Nanobody design against a DUF3293 domain-containing protein

The target is a DUF3293 domain-containing protein from Pseudomonadota.

Target sequence: MASAIDAETLRAYRETHYRVLGDMPMTLRIDQPSAALAALHRALGVGCSAFITAANPFSQRCDDAANARRQLALAQDINALGLHAIEAAGEHPDNGWPAEPSFLVPGLPLAEARALGQTYQQNAVVWSGADAVPRLVLLR

Starting nanobody, numbered sequentially along the chain: EVQLVESGGGVVQPGGSLRLSCVASRISISGNMMAWYRQTPGNQRDWLATISAGGSTLYADSVKGRFTVSRDNAKNTVYLQMNSLRPEDTALYYCRDYAYGYWGQGTLVTVSS

All structures and binding changes described here are computational predictions, and none was measured in the lab.

Round 1, G31F + A99L, is expected to reduce affinity sharply. In the starting design, the binder's Gly31 (CDR1) grazes the target's Gly45, and its Ala99 (CDR3) brushes the loop formed by Gly45, Val46 and Gly47. The variant has no reliable pose. Small residues this near the target's backbone may have little room to grow, though either mutation could be responsible.

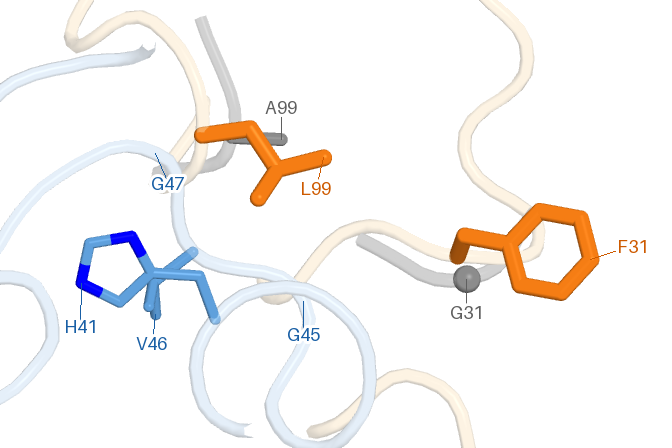
G31F + A99L near the target's Gly45, Val46 and Gly47, with old side chains in gray, new ones in orange and target residues in blue. Dashes in these pictures mark polar contacts in a single prediction; the text follows the consensus of the predictions, so the two can differ.

In round 2, L58R + R96V + A99P, a large loss of affinity is expected. The binder's Leu58 (CDR2) rests against the target's Gly82, and its Arg96 (CDR3) just reaches the target's Pro109 and Glu112. Valine removes a positive charge near that glutamate, while proline restricts the CDR3 backbone. Either might explain why the model cannot place the variant.

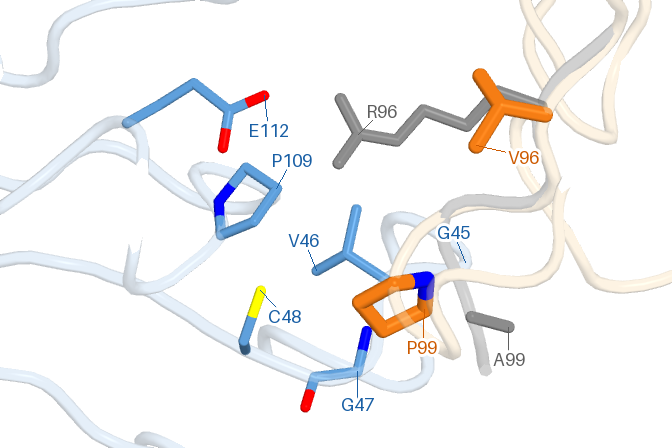
R96V and A99P with the target's Gly45 to Cys48, Pro109 and Glu112.

Round 3 tries M33D + L58H + R96F, and predicted affinity falls steeply. The binder's Met33 (CDR1) makes a backbone hydrogen bond with the target's Gly45 and lies against Val46. Aspartate puts a charge at this nonpolar contact, plausibly a poor match, but the binder also loses Leu58 and Arg96. No dependable pose remains to separate the effects.

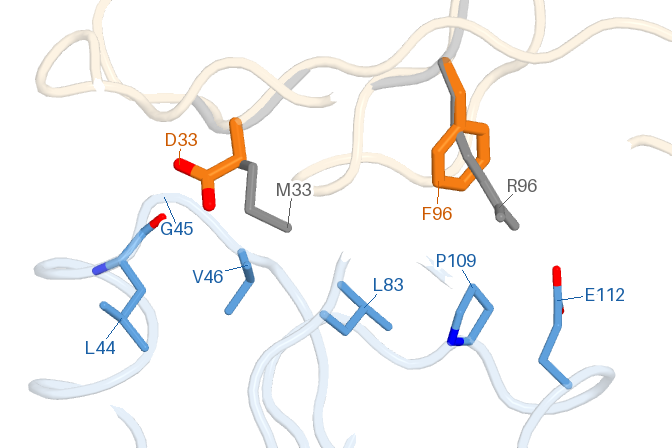
M33D and R96F with the target's Gly45, Val46, Pro109 and Glu112.

R96M + A99L, in round 4, is also expected to reduce affinity greatly, leaving the docking uncertain. Methionine keeps much of arginine's length without its charge, and leucine again adds bulk beside the target's Gly45 loop. A99L is shared with round 1, which makes it a suspect without isolating it.

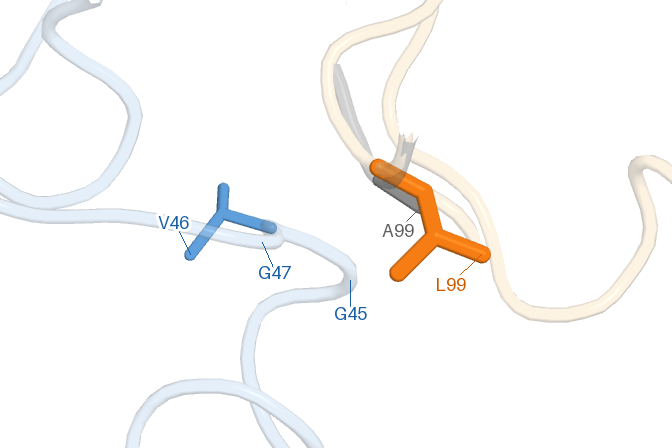
A99L beside the target's Gly45, Val46 and Gly47.

Round 5 combines N32L + A99R + Y100H, with much weaker binding predicted. The binder's Asn32 (CDR1) only skims the target's Gly45, and its Tyr100 (CDR3) has no lasting contact. The variant finds no clear pose. Crowding by the long arginine at position 99 is one possible cause.

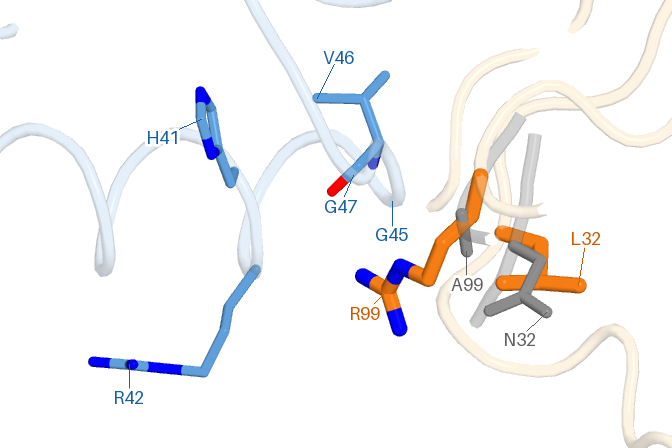
N32L and A99R near the target's Arg42 and Gly45 to Gly47.

For round 6, G31H + M33E, the expectation is a severe reduction in affinity. Histidine adds a ring near the target's Gly45, and glutamate replaces the methionine lying against Val46. The complex is no longer modelled reliably. As in round 3, an acid may suit this nonpolar spot poorly, although the bulk at position 31 could matter as much.

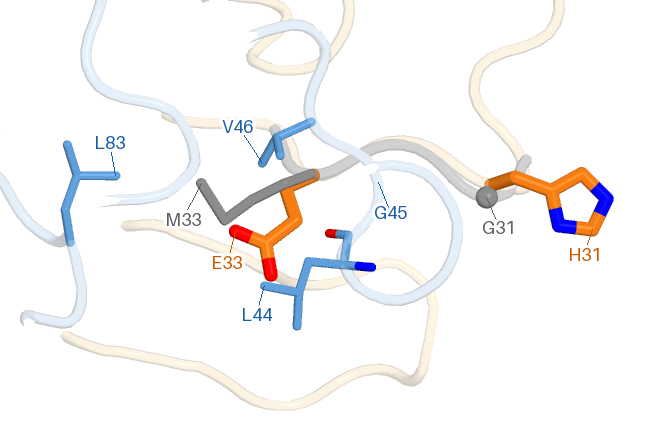
G31H and M33E near the target's Leu44, Gly45, Val46 and Leu83.

Round 7, G101D alone, is expected to enhance affinity, and the variant becomes the working design. The binder's Gly101 (CDR3) has no persistent contact, whereas Asp101 sits against the target's Pro109. In this design the binder's Arg96 also forms a salt bridge with the target's Glu112. Aspartate may help both by adding contact surface and by steadying CDR3, since it is less flexible than glycine.

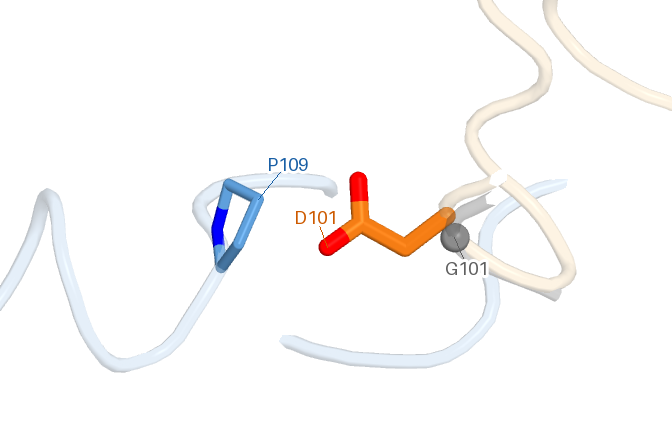
G101D beside the target's Pro109.

In round 8, T50I + R96S is expected to reduce affinity far below that of the working design. The binder's Thr50 (CDR2) hydrogen-bonds to the backbone of the target's Gly82, using a hydroxyl that isoleucine lacks. Serine cannot replace the salt bridge from Arg96 to Glu112. Giving up both polar links may be why no credible pose emerges.

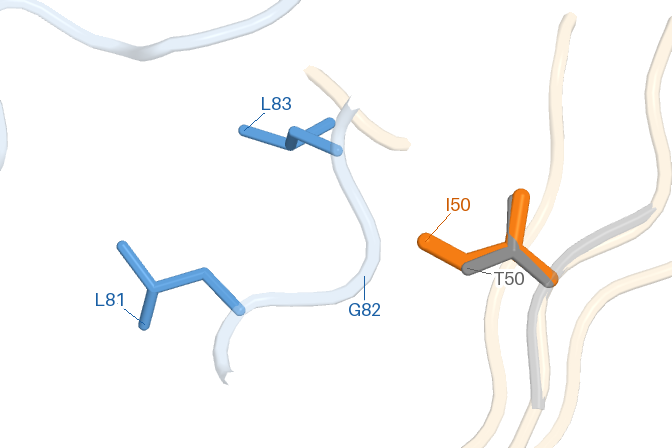
T50I near the target's Leu81, Gly82 and Leu83.

Round 9 makes N32E + D101N, and computed affinity drops heavily. Asparagine preserves the approximate shape of Asp101, which lies against the target's Pro109, but removes its charge. Glutamate adds length and charge beside the target's Gly45. The variant cannot be placed with confidence, so the charge at position 101 may matter, but this pair does not establish it.

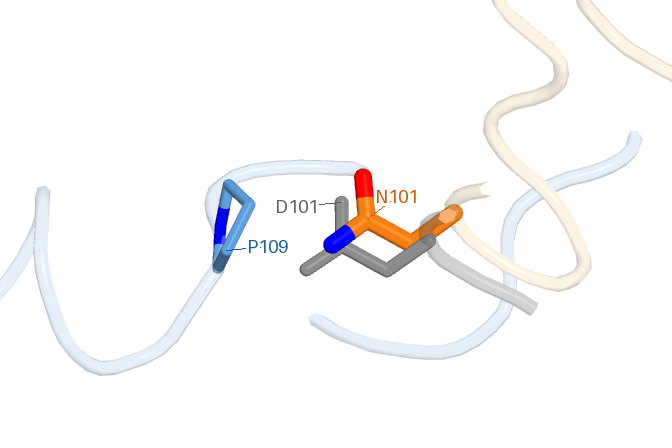
D101N beside the target's Pro109.

With A53P + Y98F in round 10, affinity is expected to rise, and both mutations join G101D in the working design. The binder's Ala53 (CDR2) has no stable contact, while Pro53 packs against the target's Leu44 and Gly45. In CDR3, Phe98 keeps the tyrosine's backbone hydrogen bond to the target's Gly47 and its contact with Leu83, and also meets Gly107. The binder's Tyr37 gains a hydrogen bond to the backbone of the target's Leu81. Proline's rigid, nonpolar ring seems suited to the helix end at Leu44, though the gain belongs to the pair.

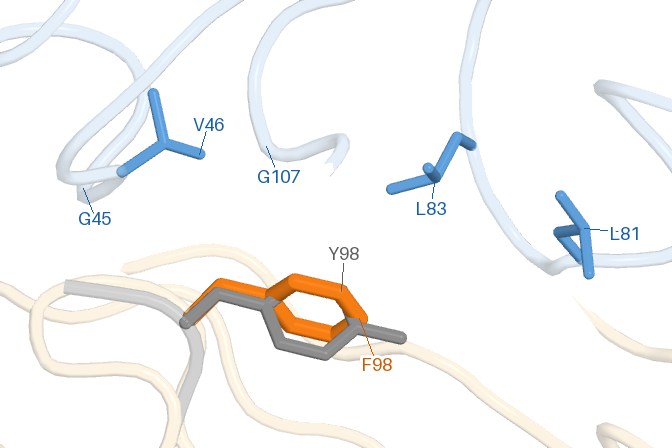
Y98F among the target's Val46, Leu81, Leu83 and Gly107.

Round 11, N32L + D101G, is expected to reduce affinity substantially. This variant still has a defined pose, in which Leu32 grazes the target's Gly45 just as asparagine does, while Gly101 loses the contact with Pro109. Undoing round 7 probably accounts for some of the loss, and leucine brings no new contact in exchange.

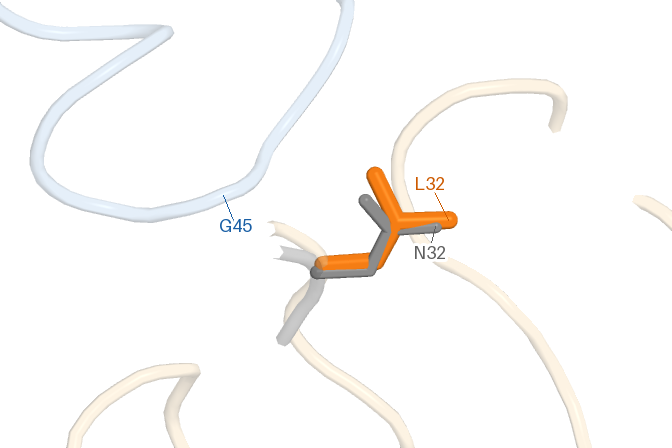
N32L beside the target's Gly45.

Round 12 brings N32Y + P53A + F98Y and a large predicted decline in affinity. The two reversions remove the proline that meets the target's Leu44 and Gly45 and restore the hydroxyl at position 98. Tyr32 adds a bulky ring near Gly45. The design from round 7 docks with Ala53 and Tyr98, so the absence of a trustworthy pose here points toward Tyr32.

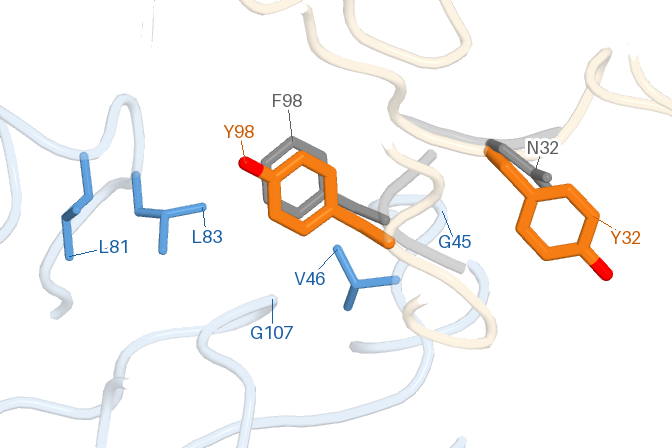
N32Y and F98Y with the target's Gly45, Val46, Leu83 and Gly107.

F98L + A99I, in round 13, is expected to weaken binding drastically, and the model settles on no pose. The binder's Phe98 lies against the target's Leu83 and Gly107. Leucine stays hydrophobic but lacks the flat ring that may fit there, and branched isoleucine could crowd the neighboring Gly45 loop.

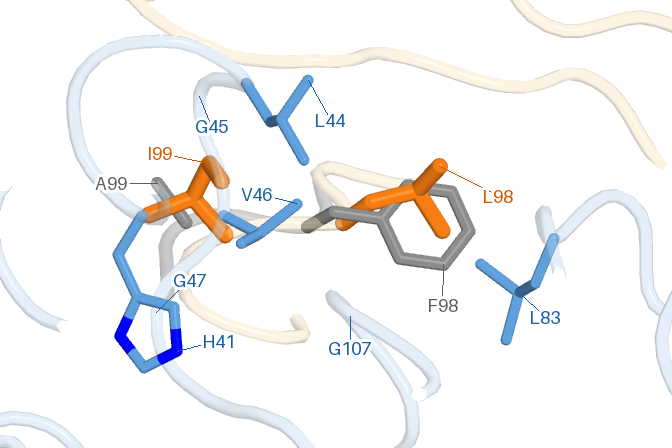
F98L and A99I with the target's Gly45 to Gly47, Leu83 and Gly107.

Round 14, N32G + L58N + F98Y, is expected to enhance affinity, and the working design takes all three mutations. Tyr98 keeps the phenylalanine's contacts with the target's Gly47, Leu83 and Gly107 and adds packing against Val46. The binder's Ala99 now makes a backbone hydrogen bond with the target's Gly45. Gly32 still only grazes Gly45, and neither Leu58 nor its replacement has a steady contact at this stage. The hydrogen bonds from the binder's Tyr37 and Thr50 to the target's Leu81 and Gly82 disappear. Removing the side chain at position 32 may let the binder settle closer to the Gly45 loop, but no single mutation can be credited.

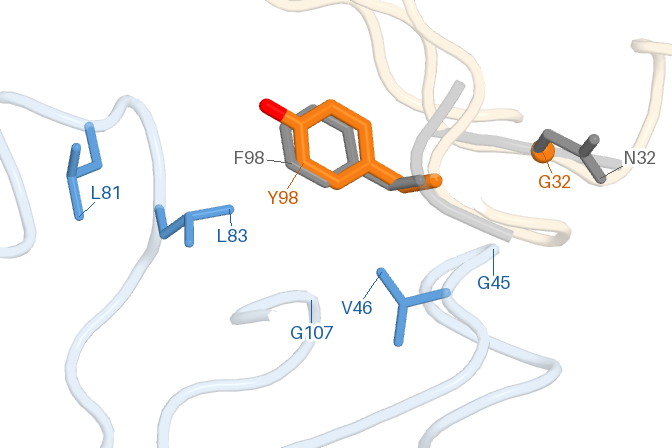
N32G and F98Y near the target's Gly45, Val46, Leu83 and Gly107.

In round 15, G31P + Y98T, a major reduction in affinity is expected. Threonine is too short to replace the tyrosine ring against the target's Val46, Leu83 and Gly107. Proline stiffens CDR1 where Gly31 brushes the target's Arg42 and Gly45. Either change could explain the lack of a convincing pose.

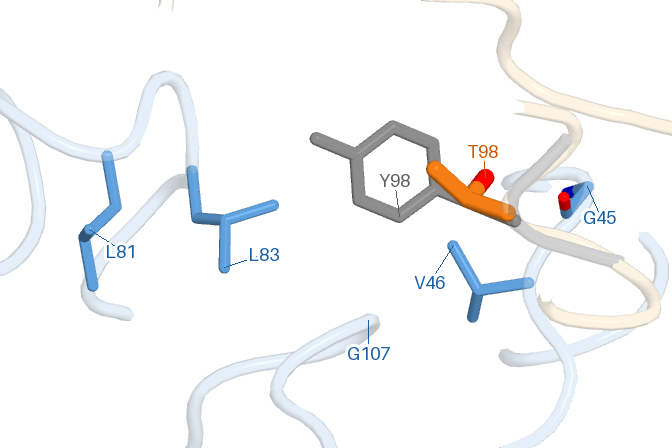
Y98T among the target's Val46, Leu83 and Gly107.

Round 16 tests P53G alone, which is expected to reduce affinity considerably. The binder's Pro53 packs against the target's Leu44, whereas glycine makes no lasting contact. The binder's Tyr98 also loses its packing against Val46. This single mutation shows that proline matters here relative to glycine, probably by supplying nonpolar surface and holding CDR2 in a shape that supports the wider interface.

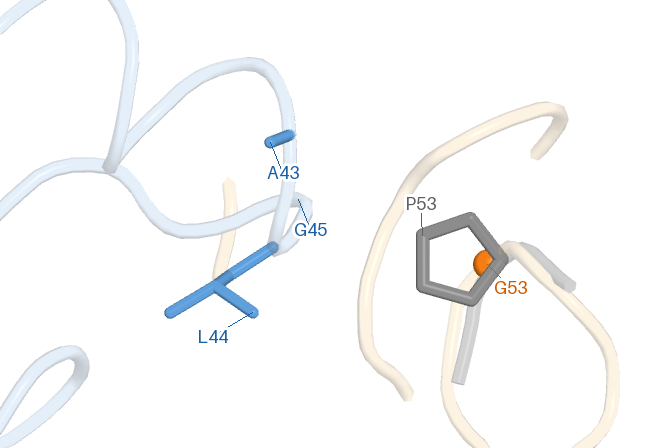
P53G near the target's Ala43, Leu44 and Gly45.

Round 17, G31A + Y98Q + A99R, lowers predicted affinity by a wide margin. Glutamine replaces the aromatic ring with a flexible polar group among largely nonpolar target residues. Arginine adds bulk where Ala99 bonds to the backbone of the target's Gly45, and alanine adds a methyl near Arg42 and Gly45. With no reliable pose, their shares remain unclear.

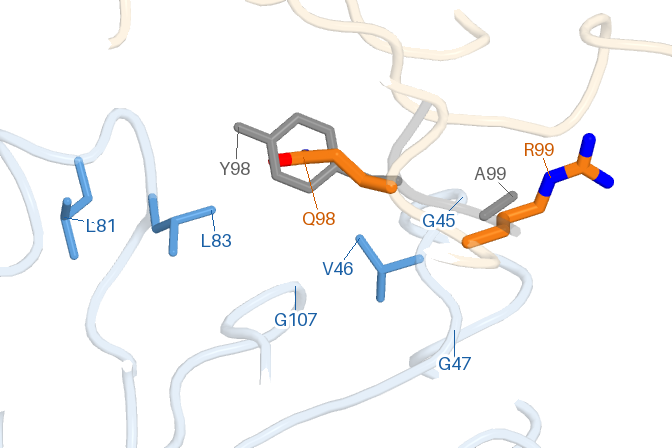
Y98Q and A99R with the target's Gly45 to Gly47, Leu83 and Gly107.

The best design overall is the one from round 14. It carries N32G + A53P + L58N + G101D, has a confidently modelled interface, and is expected to bind far more strongly than the starting nanobody.

Final sequence: EVQLVESGGGVVQPGGSLRLSCVASRISISGGMMAWYRQTPGNQRDWLATISPGGSTNYADSVKGRFTVSRDNAKNTVYLQMNSLRPEDTALYYCRDYAYDYWGQGTLVTVSS

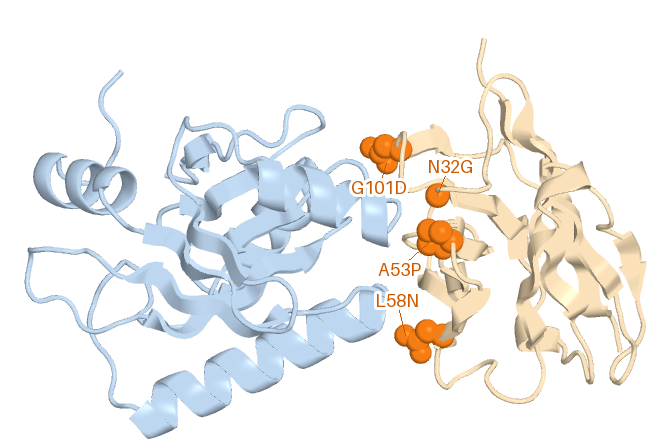
The final complex, with the target in pale blue, the binder in pale orange and side chains that differ from the start as orange spheres.

The predictions favor a binder that meets the target's Gly45 to Gly47 loop backbone to backbone, with Met33 and Ala99 bonding to Gly45 and Tyr98 to Gly47. Nonpolar packing surrounds these bonds. Met33 covers the target's Val46, the framework residue Trp47 rests on Leu81 and Gly82, and an aromatic ring at position 98, tyrosine or phenylalanine, lies against Leu83 and Gly107. Proline at binder position 53, facing the target's Leu44, and aspartate at 101, near Pro109, are each favored over glycine in single-mutation comparisons, although Asp101 is not among the main final contacts. Arg96, which packs against Pro109 in the final model, is best kept.

The predictions also favor small residues near the target's Gly45, with glycine at binder positions 31 and 32 and alanine at 99. They argue against bulk at these positions, an acid at 33, a nonaromatic residue at 98 and the replacement of Arg96. These cautions all come from combined mutations, so they are less certain than the preferences at 53 and 101.